# Side-chain replacements in a nanobody designed against ketosteroid isomerase

The target was a ketosteroid isomerase from Bacteroidota, or possibly one domain of it. Its site combined strands and loops with the edge of a helix, placing hydrophobic side chains among acidic ones.

Target sequence: MRDQSTIIERLIQAAYSGFNTRNINSVLSLVHPDIHWPKAFEGGYVNGRKEVETYWTRQWSEINPIVKTLAIKELEDGRVEVLVYQLVKDLEGNVIFDDNVKHIYEIRDELLFKMVIED

Starting nanobody: QVQLVESGGGLVQAGDSLRLSCAASGRPYDRPAMAWFRQAPGKEREFVAAIVMINGRTYYADSVRGRFTISKDNAKNTVNLRMNSLKSEDTAIYYCAAASSYSRDRVSLIEQYDYWGQGTQVTVSS

Predicted starting complex, target first:
């Protein structure tokens, strides 16, 4: 019987793999229909799978972000903290961002429900 | 191509607070790091504070740590500097700056910043 932390780890790793490979259908299947997702370099949020799909598709046409999970930690309130190495390049290969960030997730029904970016 | 416009400067007394705002064109992708620098008469422009537009990480010069707070609003394309407990040595022209790339080790270096505002005067008197 798999425990909850293994399920969460696989969800996060699959979501980042889909994001990194631009496999939009794969990553959309891992987010909740009511997903609340931040527009990192644009500000504000998108809500629901259709808005997230539009946002990620546009983002990938403007920049080339890659995310790598460094650590996963369950917080006391049940949220999940992911320490992420993020490398962002423009479409010409120039580095825009090269540092760690934290992705704080709320997970519902084994799907990504809400994310907040923290340092 | 990134344009920066500062506002909020003025004359205040020592101990007062003041809030500077920087309106920025372009997207956070164009300027992943934004900062405040300042220049007092006869001195070189010096780093004050920086903020990373994706994760909100902040950096401060030792002379302002604990008194100044840098913040951002990506939806409004603004970066703000709240200055508390102002001292006469804080008197300077304050410049908003933006960098086209970010890495941790270079964020306080003046040569990292490609875009600059025209500056706003802050004068702290007794």
């Amino acid at each position: 019987m798999r425990d909850q932390s293994t399920i969460i780890e696989r969800l996060i790793q699959a979501a980042y793999s889909g994001f990194n490979t631009r496999n939009i259908n794969s990553v959309l299947s891992l987010v909740h229909p009511d997903i609340h997702w931040p527009k990192a370099f644009e500000g504000g949020y998108v809500n629901g799978r259709k808005e997230v799909e539009t946002y990620w598709t546009r983002q990938w046409s403007e920049i080339n972000p890659i995310v790598k999970t460094l650590a996963i930690k369950e917080l006391e309130d049940g949220r999940v903290e992911v320490l992420v190495y993020q490398l962002v390049k423009d479409l010409e290969g120039n580095v825009i961002f090269d540092d760690n960030v934290k992705h704080i997730y709320e997970i519902r029904d084994e799907l990504l429900f809400k994310m907040v970016i923290e340092d | 191509q990134v344009q920066l416009v500062e506002s909020g400067g003025g004359l205040v007394q020592a101990g007062d607070s003041l809030r500077l705002s920087c309106a920025a064109s372009g997207r956070p992708y164009d300027r992943p790091a934004m900062a405040w620098f300042r220049q007092a008469p006869g001195k070189e422009r010096e780093f004050v504070a920086a903020i990373v537009m994706i994760n909100g990480r902040t950096y401060y010069a030792d002379s302002v740590r604990g008194r100044f707070t840098i913040s951002k609003d990506n939806a409004k394309n603004t970066v703000n500097l709240r200055m508390n407990s102002l001292k006469s040595e804080d008197t300077a022209i304050y410049y908003c700056a933006a960098a086209s790339s970010y890495s941790r080790d270079r964020v306080s270096l003046i040569e990292q910043y490609d875009y600059w505002g025209q500056g706003t005067q802050v004068t702290v008197s007794s």

Residues are numbered sequentially along each chain, without an antibody scheme. Every structure, and every gain, loss or absence of change, was computed rather than measured.

Initially, the binder's CDR1 loop lay against target Phe41, Glu42 and Glu62, CDR2 covered Ala40, Phe41 and Phe97, and CDR3 ran along Ile96 to Asp99. Each design was built from and compared with the best so far, the incumbent.

## 1. Binder positions 27, 56, 101 and 104

Once lysine stood in place of Arg27, asparagine of Gly56, threonine of Ser101 and asparagine of Arg104, predicted affinity was far lower. The arginines had formed salt bridges with target Glu62 and Asp99, respectively, while Ser101 had touched target Ile96 and Gly56 had no steady partner. No reliable complex emerged, and no single replacement could be blamed.

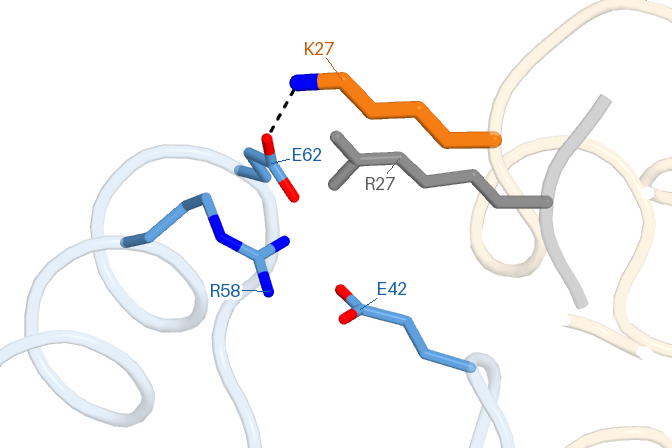
Lysine in place of Arg27 near target Glu42, Arg58 and Glu62, with the old side chain gray, the new orange and the target's residues blue. These views use one predicted model apiece and draw its polar contacts as dashes; a bond that most other predictions lack is treated as absent in the text.

## 2. Binder positions 27, 28, 52 and 102

With methionine in place of Arg27, leucine of Pro28, asparagine of Val52 and phenylalanine of Tyr102, the design was expected to bind far more weakly. Its placement was uncertain. Together the replacements removed the charge facing target Glu62, the proline against Phe41, a nonpolar neighbor of Phe97 and a hydroxyl near Asp99, any of which might have mattered.

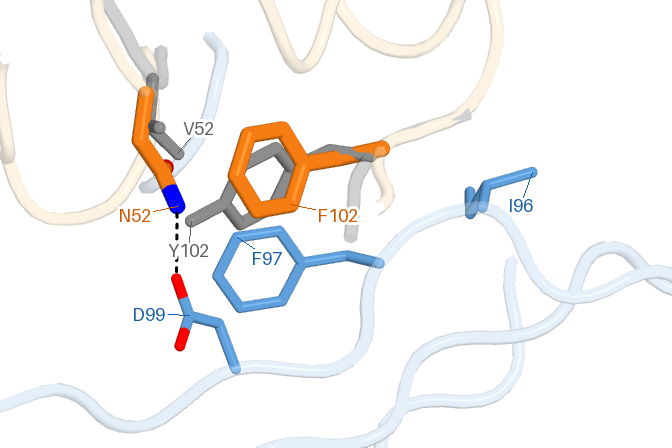
Phenylalanine in place of Tyr102 and asparagine of Val52, with target Ile96, Phe97 and Asp99.

## 3. Binder position 103

For the design with arginine in place of Ser103, predicted binding stayed about level. Serine had only grazed target Asp98, whereas arginine formed a salt bridge with it. The cost of stripping water from both charges may have offset the attraction, and the incumbent stood.

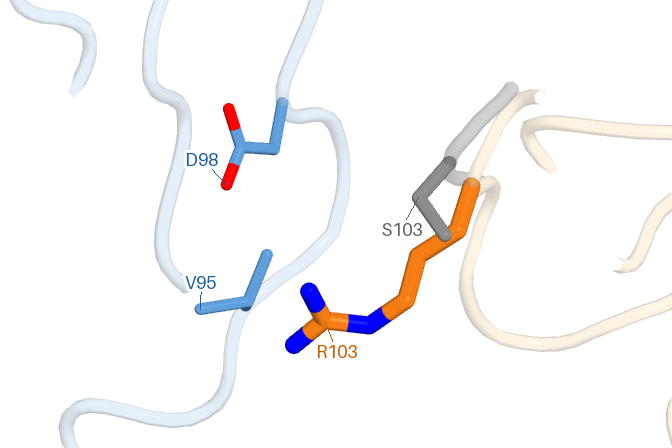
Arginine in place of Ser103 beside target Val95 and Asp98.

## 4. Binder position 54

Modelled binding with methionine in place of Ile54 improved, making this design the incumbent. Methionine kept isoleucine's packing against target Ala40, Phe41 and Phe97 and also reached Gln86. Its longer, flexible side chain apparently suited this largely hydrophobic patch, even though binder Arg27 lost its salt bridge to target Glu62.

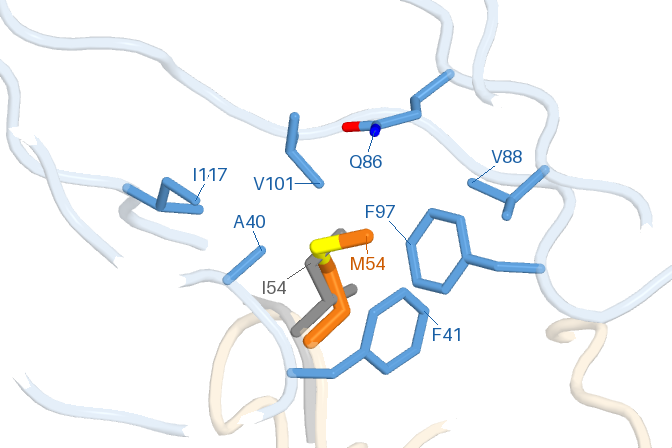
Methionine in place of Ile54 among target Ala40, Phe41, Gln86 and Phe97.

## 5. Binder position 102

With serine in place of Tyr102, the binder ended up far weaker in the prediction, with no dependable binding mode. Tyrosine had paired its backbone with target Ile96 and Asp98, packed against Phe97 and Asp99, and hydrogen-bonded to Asp99. Serine offered a hydroxyl without the ring's reach or surface, suggesting that this residue anchored CDR3.

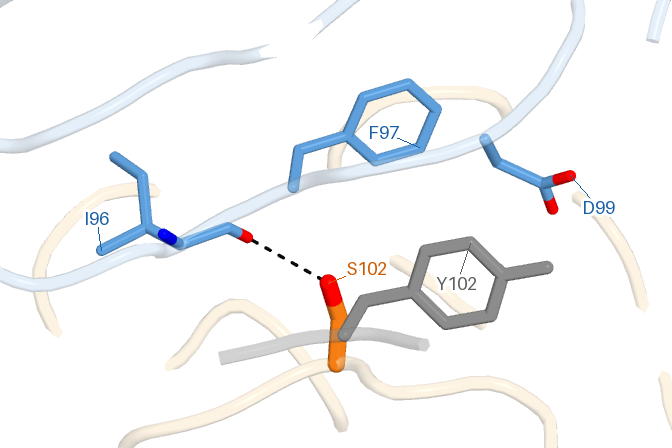
Serine in place of Tyr102 near target Ile96, Phe97 and Asp99.

## 6. Binder positions 29 and 57

Once arginine stood in place of Tyr29 and tyrosine in place of Arg57, computed affinity fell sharply. Tyr29 had nestled against target Phe41, Glu62 and Ile63 and hydrogen-bonded to Glu42; Arg57 had formed salt bridges with target Asp99 and Asp119. The design could not be placed reliably, and either loss, aromatic or ionic, might have been responsible.

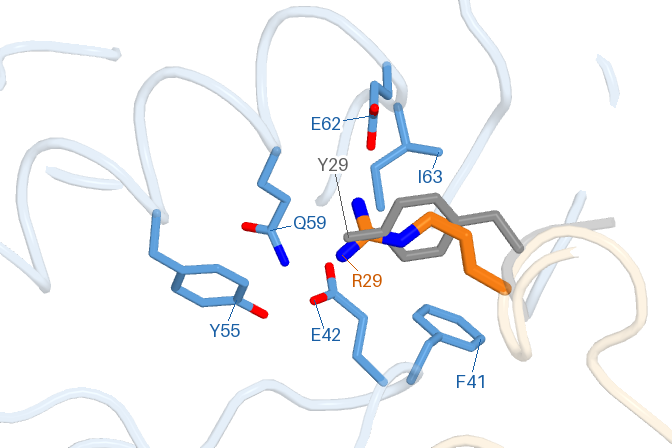
Arginine in place of Tyr29, laid onto the earlier design's pose, near target Phe41, Glu42, Glu62 and Ile63.

## 7. Binder position 28

The design with serine in place of Pro28 was expected to bind about as tightly as the incumbent. Serine gave up proline's packing on target Glu42 but stayed against Phe41 and hydrogen-bonded to its backbone, while binder Arg27 regained its salt bridge. The exchange appeared even and was not adopted.

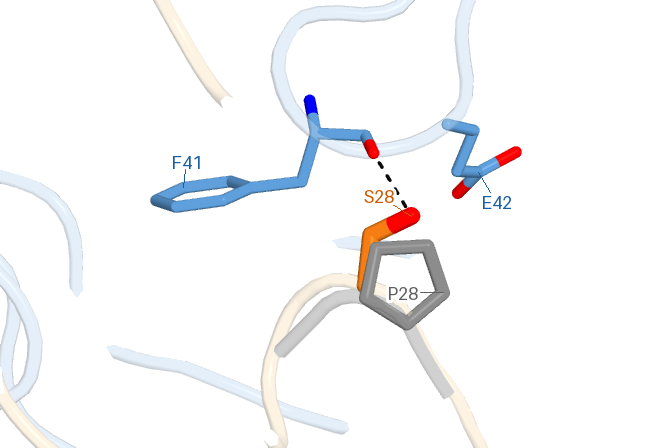
Serine in place of Pro28 beside target Phe41 and Glu42.

## 8. Binder positions 55 and 103

For the design with threonine in place of Asn55 and arginine in place of Ser103, predicted binding strength grew, and both were carried forward. Threonine touched target Val101 as asparagine had, its methyl group perhaps suiting that nonpolar neighbor. Arginine again paired with target Asp98. Its earlier neutrality hinted at a role for threonine, which was never tested alone.

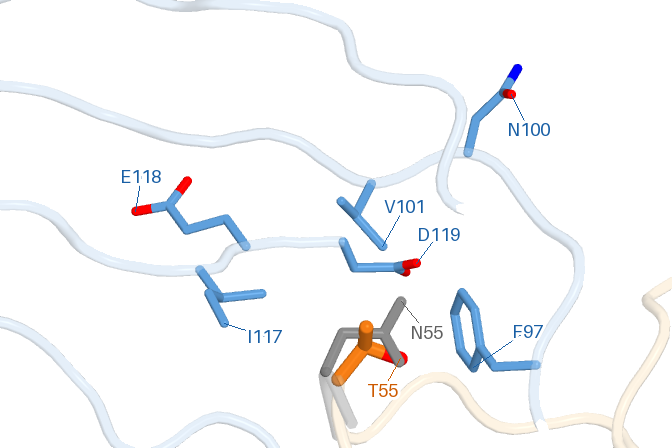
Threonine in place of Asn55 near target Phe97, Val101 and Asp119.

## 9. Binder positions 27 and 54

Modelled binding with lysine in place of Arg27 and valine in place of Met54 worsened. Lysine turned a marginal contact with target Glu62 into a salt bridge, but approached the similarly charged target Arg58. The shorter valine retained target Phe41 and Phe97 while losing Ala40 and Gln86. Repulsion, poorer filling or both could explain the decline.

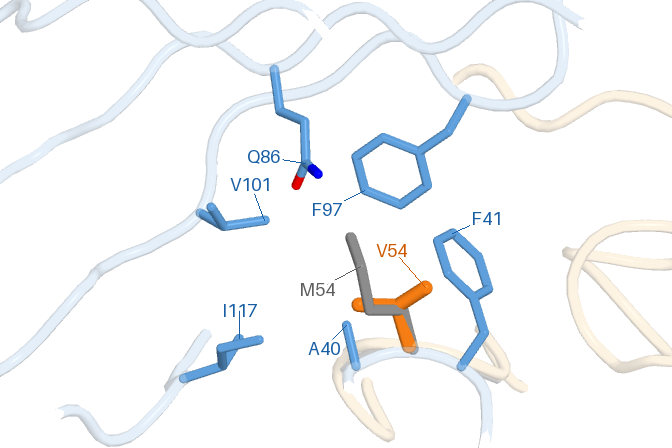
Valine in place of Met54 among target Ala40, Phe41, Gln86 and Phe97.

## 10. Binder position 32

With isoleucine in place of Pro32, the design ended up binding better in the model and became the incumbent. Proline had rested on target Ile96; isoleucine also met Phe41, plausibly burying more hydrophobic surface. Elsewhere, binder Met54 reached target Ile117 and Thr55 reached Asp119, although Tyr29 slipped off Glu62, so the benefit need not have been local.

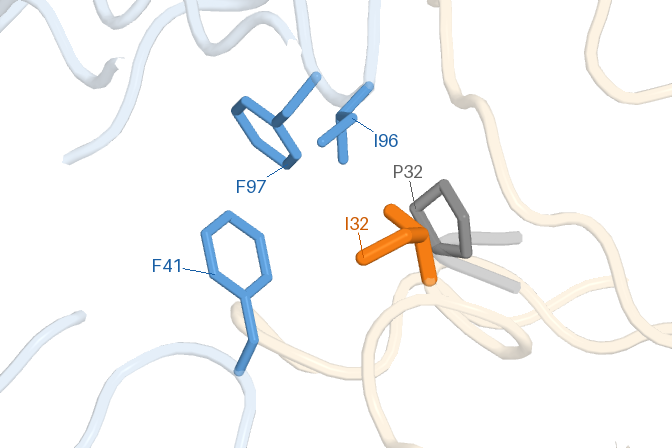
Isoleucine in place of Pro32 near target Phe41, Ile96 and Phe97.

## 11. Binder positions 28 and 112

Once serine stood in place of Pro28 and lysine in place of Gln112, predicted affinity was essentially unchanged. Serine traded packing on target Phe41 and Glu42 for a hydrogen bond to the Phe41 backbone, and neither residue at binder position 112 engaged the target steadily. Neither replacement was kept.

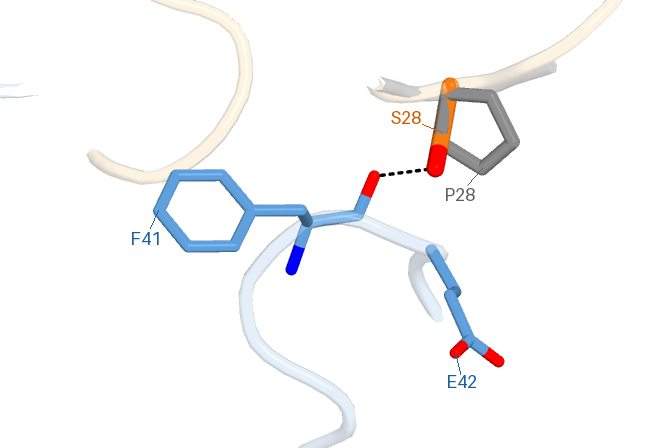
Serine in place of Pro28 alongside target Phe41 and Glu42.

## 12. Binder positions 28, 32, 53 and 108

With serine in place of Pro28, alanine of Ile32, tryptophan of Met53 and proline of Ser108, the design was expected to bind more tightly, and it became the incumbent. Serine preserved packing against target Phe41 and Glu42, while alanine largely withdrew from Phe41 and Ile96. Tryptophan merely brushed target Ala40 to Glu42, and position 108 remained uninvolved.

Binder Tyr29, however, gained packing and a hydrogen bond with target Glu62, and binder Arg31 bonded to the target's Phe41 backbone. CDR1 may have settled differently, but no replacement could be credited individually.

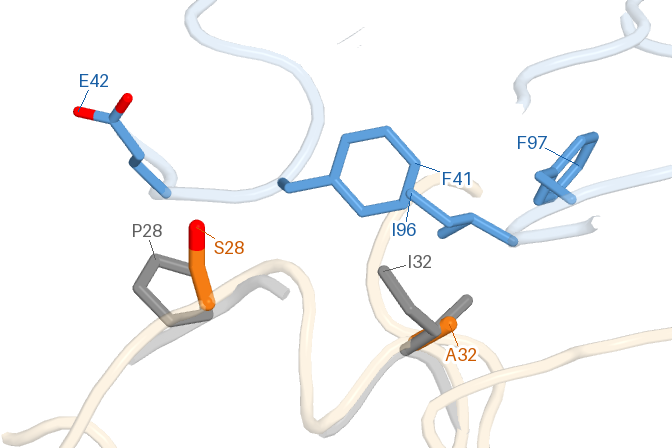
Serine in place of Pro28 and alanine of Ile32, with target Phe41, Glu42, Ile96 and Phe97.

## 13. Binder positions 101 and 102

For the design with threonine in place of both Ser101 and Tyr102, computed binding strength shrank greatly. Position 101 lost its hydrogen bond to the backbone of target Val95. Thr102 still paired with target Ile96 but abandoned Phe97, Asp98 and Asp99, consistent with a need for tyrosine's ring, although the replacements were not separated.

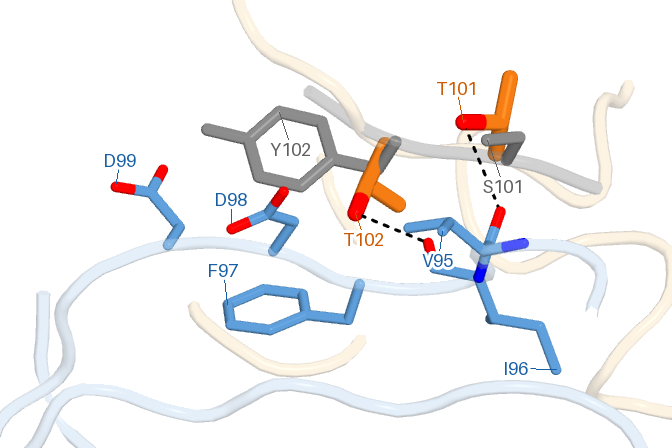
Threonine in place of Ser101 and Tyr102 along target Val95 to Asp99.

## 14. Binder position 100

Predicted binding with aspartate in place of Ser100 worsened. Both residues scarcely reached target Val95 and Ile96, so direct contacts did not explain the result. Added negative charge near an acidic surface was one possible cause.

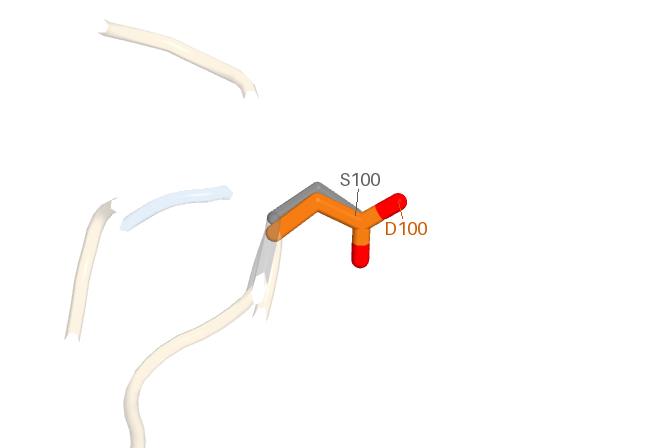
Aspartate in place of Ser100, with no target residue close enough to be drawn.

## 15. Binder positions 55 and 100

With isoleucine in place of Thr55 and methionine in place of Ser100, the design ended up binding much worse in the model. Isoleucine kept target Val101 and Asp119 and added Phe97, while methionine remained as peripheral as serine. Among other shifts, binder Arg31 lost its bond to target Phe41 and Met54 left Ile117, suggesting that the added bulk disturbed the loops.

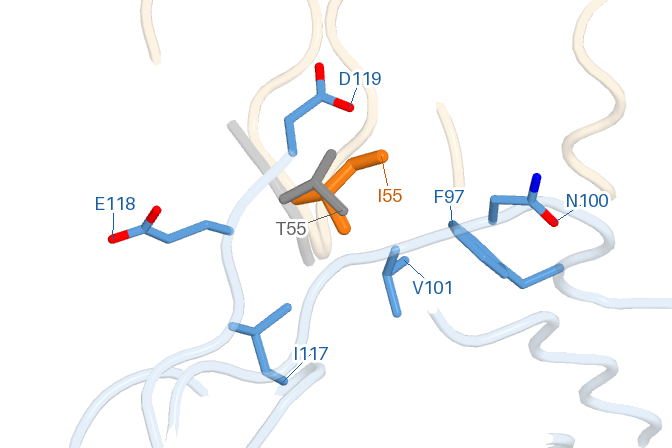
Isoleucine in place of Thr55 near target Phe97, Val101 and Asp119.

## 16. Binder position 102

Once tryptophan stood in place of Tyr102, predicted affinity was lower. It reproduced tyrosine's backbone pairing, packing and hydrogen bond along target Ile96 to Asp99, leaving the decline unexplained by contacts. The penalty was milder than with serine, suggesting that a ring helped but that its shape also mattered.

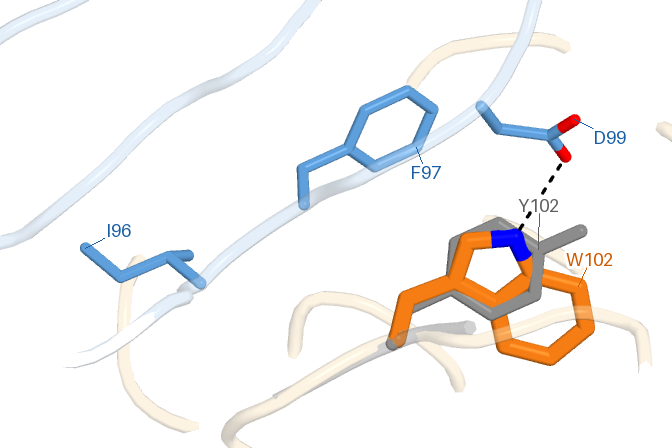
Tryptophan in place of Tyr102 beside target Ile96, Phe97 and Asp99.

## 17. Binder positions 28, 31, 32 and 57

With lysine in place of Ser28, leucine of Arg31, tryptophan of Ala32 and tyrosine of Arg57, the design was expected to bind far more weakly. No trustworthy complex was obtained. The CDR1 replacements may have crowded target Phe41 or disrupted Arg31's bond to it, and tyrosine could not sustain Arg57's salt bridge with target Asp119.

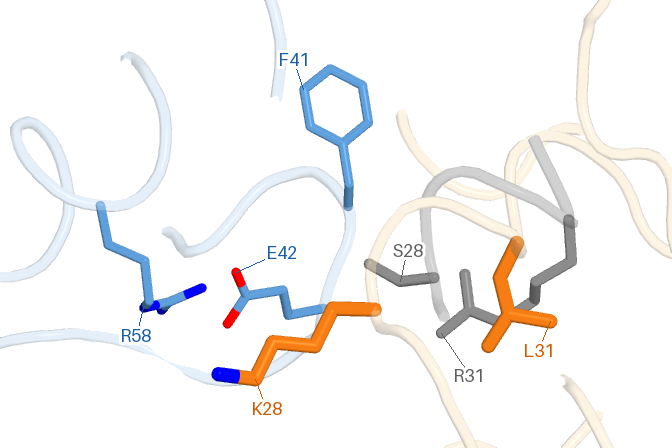
Lysine in place of Ser28 and leucine of Arg31, near target Phe41, Glu42 and Arg58.

## What the predictions favored

Design 12 was the best overall, with a confidently modelled interface and far better predicted binding than the start. It had acquired Ser28, Ala32, Trp53, Met54, Thr55, Arg103 and Pro108.

Final sequence: QVQLVESGGGLVQAGDSLRLSCAASGRSYDRAAMAWFRQAPGKEREFVAAIVWMTGRTYYADSVRGRFTISKDNAKNTVNLRMNSLKSEDTAIYYCAAASSYRRDRVPLIEQYDYWGQGTQVTVSS

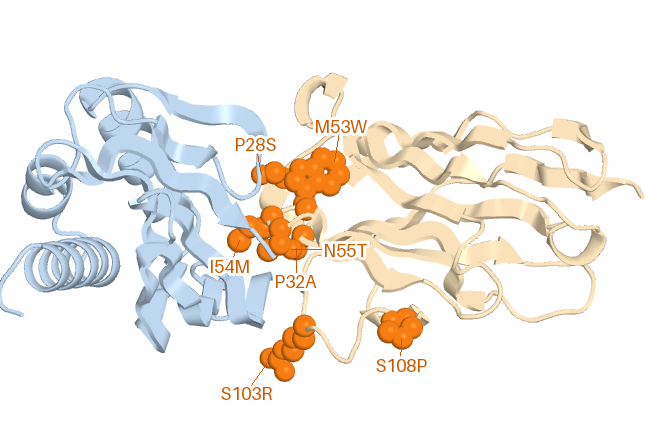
The final complex, with the target pale blue, the binder pale orange and side chains differing from the start as orange spheres.

The predictions favored tyrosine at binder position 102, pairing with the target's Ile96 to Asp99 strand, and a long, flexible hydrophobe at 54, spanning target Phe41, Gln86 and Phe97. Binder Tyr29 and Arg31 held the region around target Phe41, Ser101 bonded to the Val95 backbone, and Thr55 covered Val101. Binder Arg57 and Arg104 complemented target Asp119 and Asp99. These supporting residues were changed only in combinations, leaving their individual importance uncertain.

The predictions disfavored shrinking or enlarging binder Tyr102, placing aspartate at 100, and enlarging 55 and 100 together. Serine or proline served equally at 28. An added salt bridge or hydrophobic contact did not by itself ensure a predicted gain; the favored designs improved the fit around target Phe41 and Phe97 while preserving the tyrosine anchor.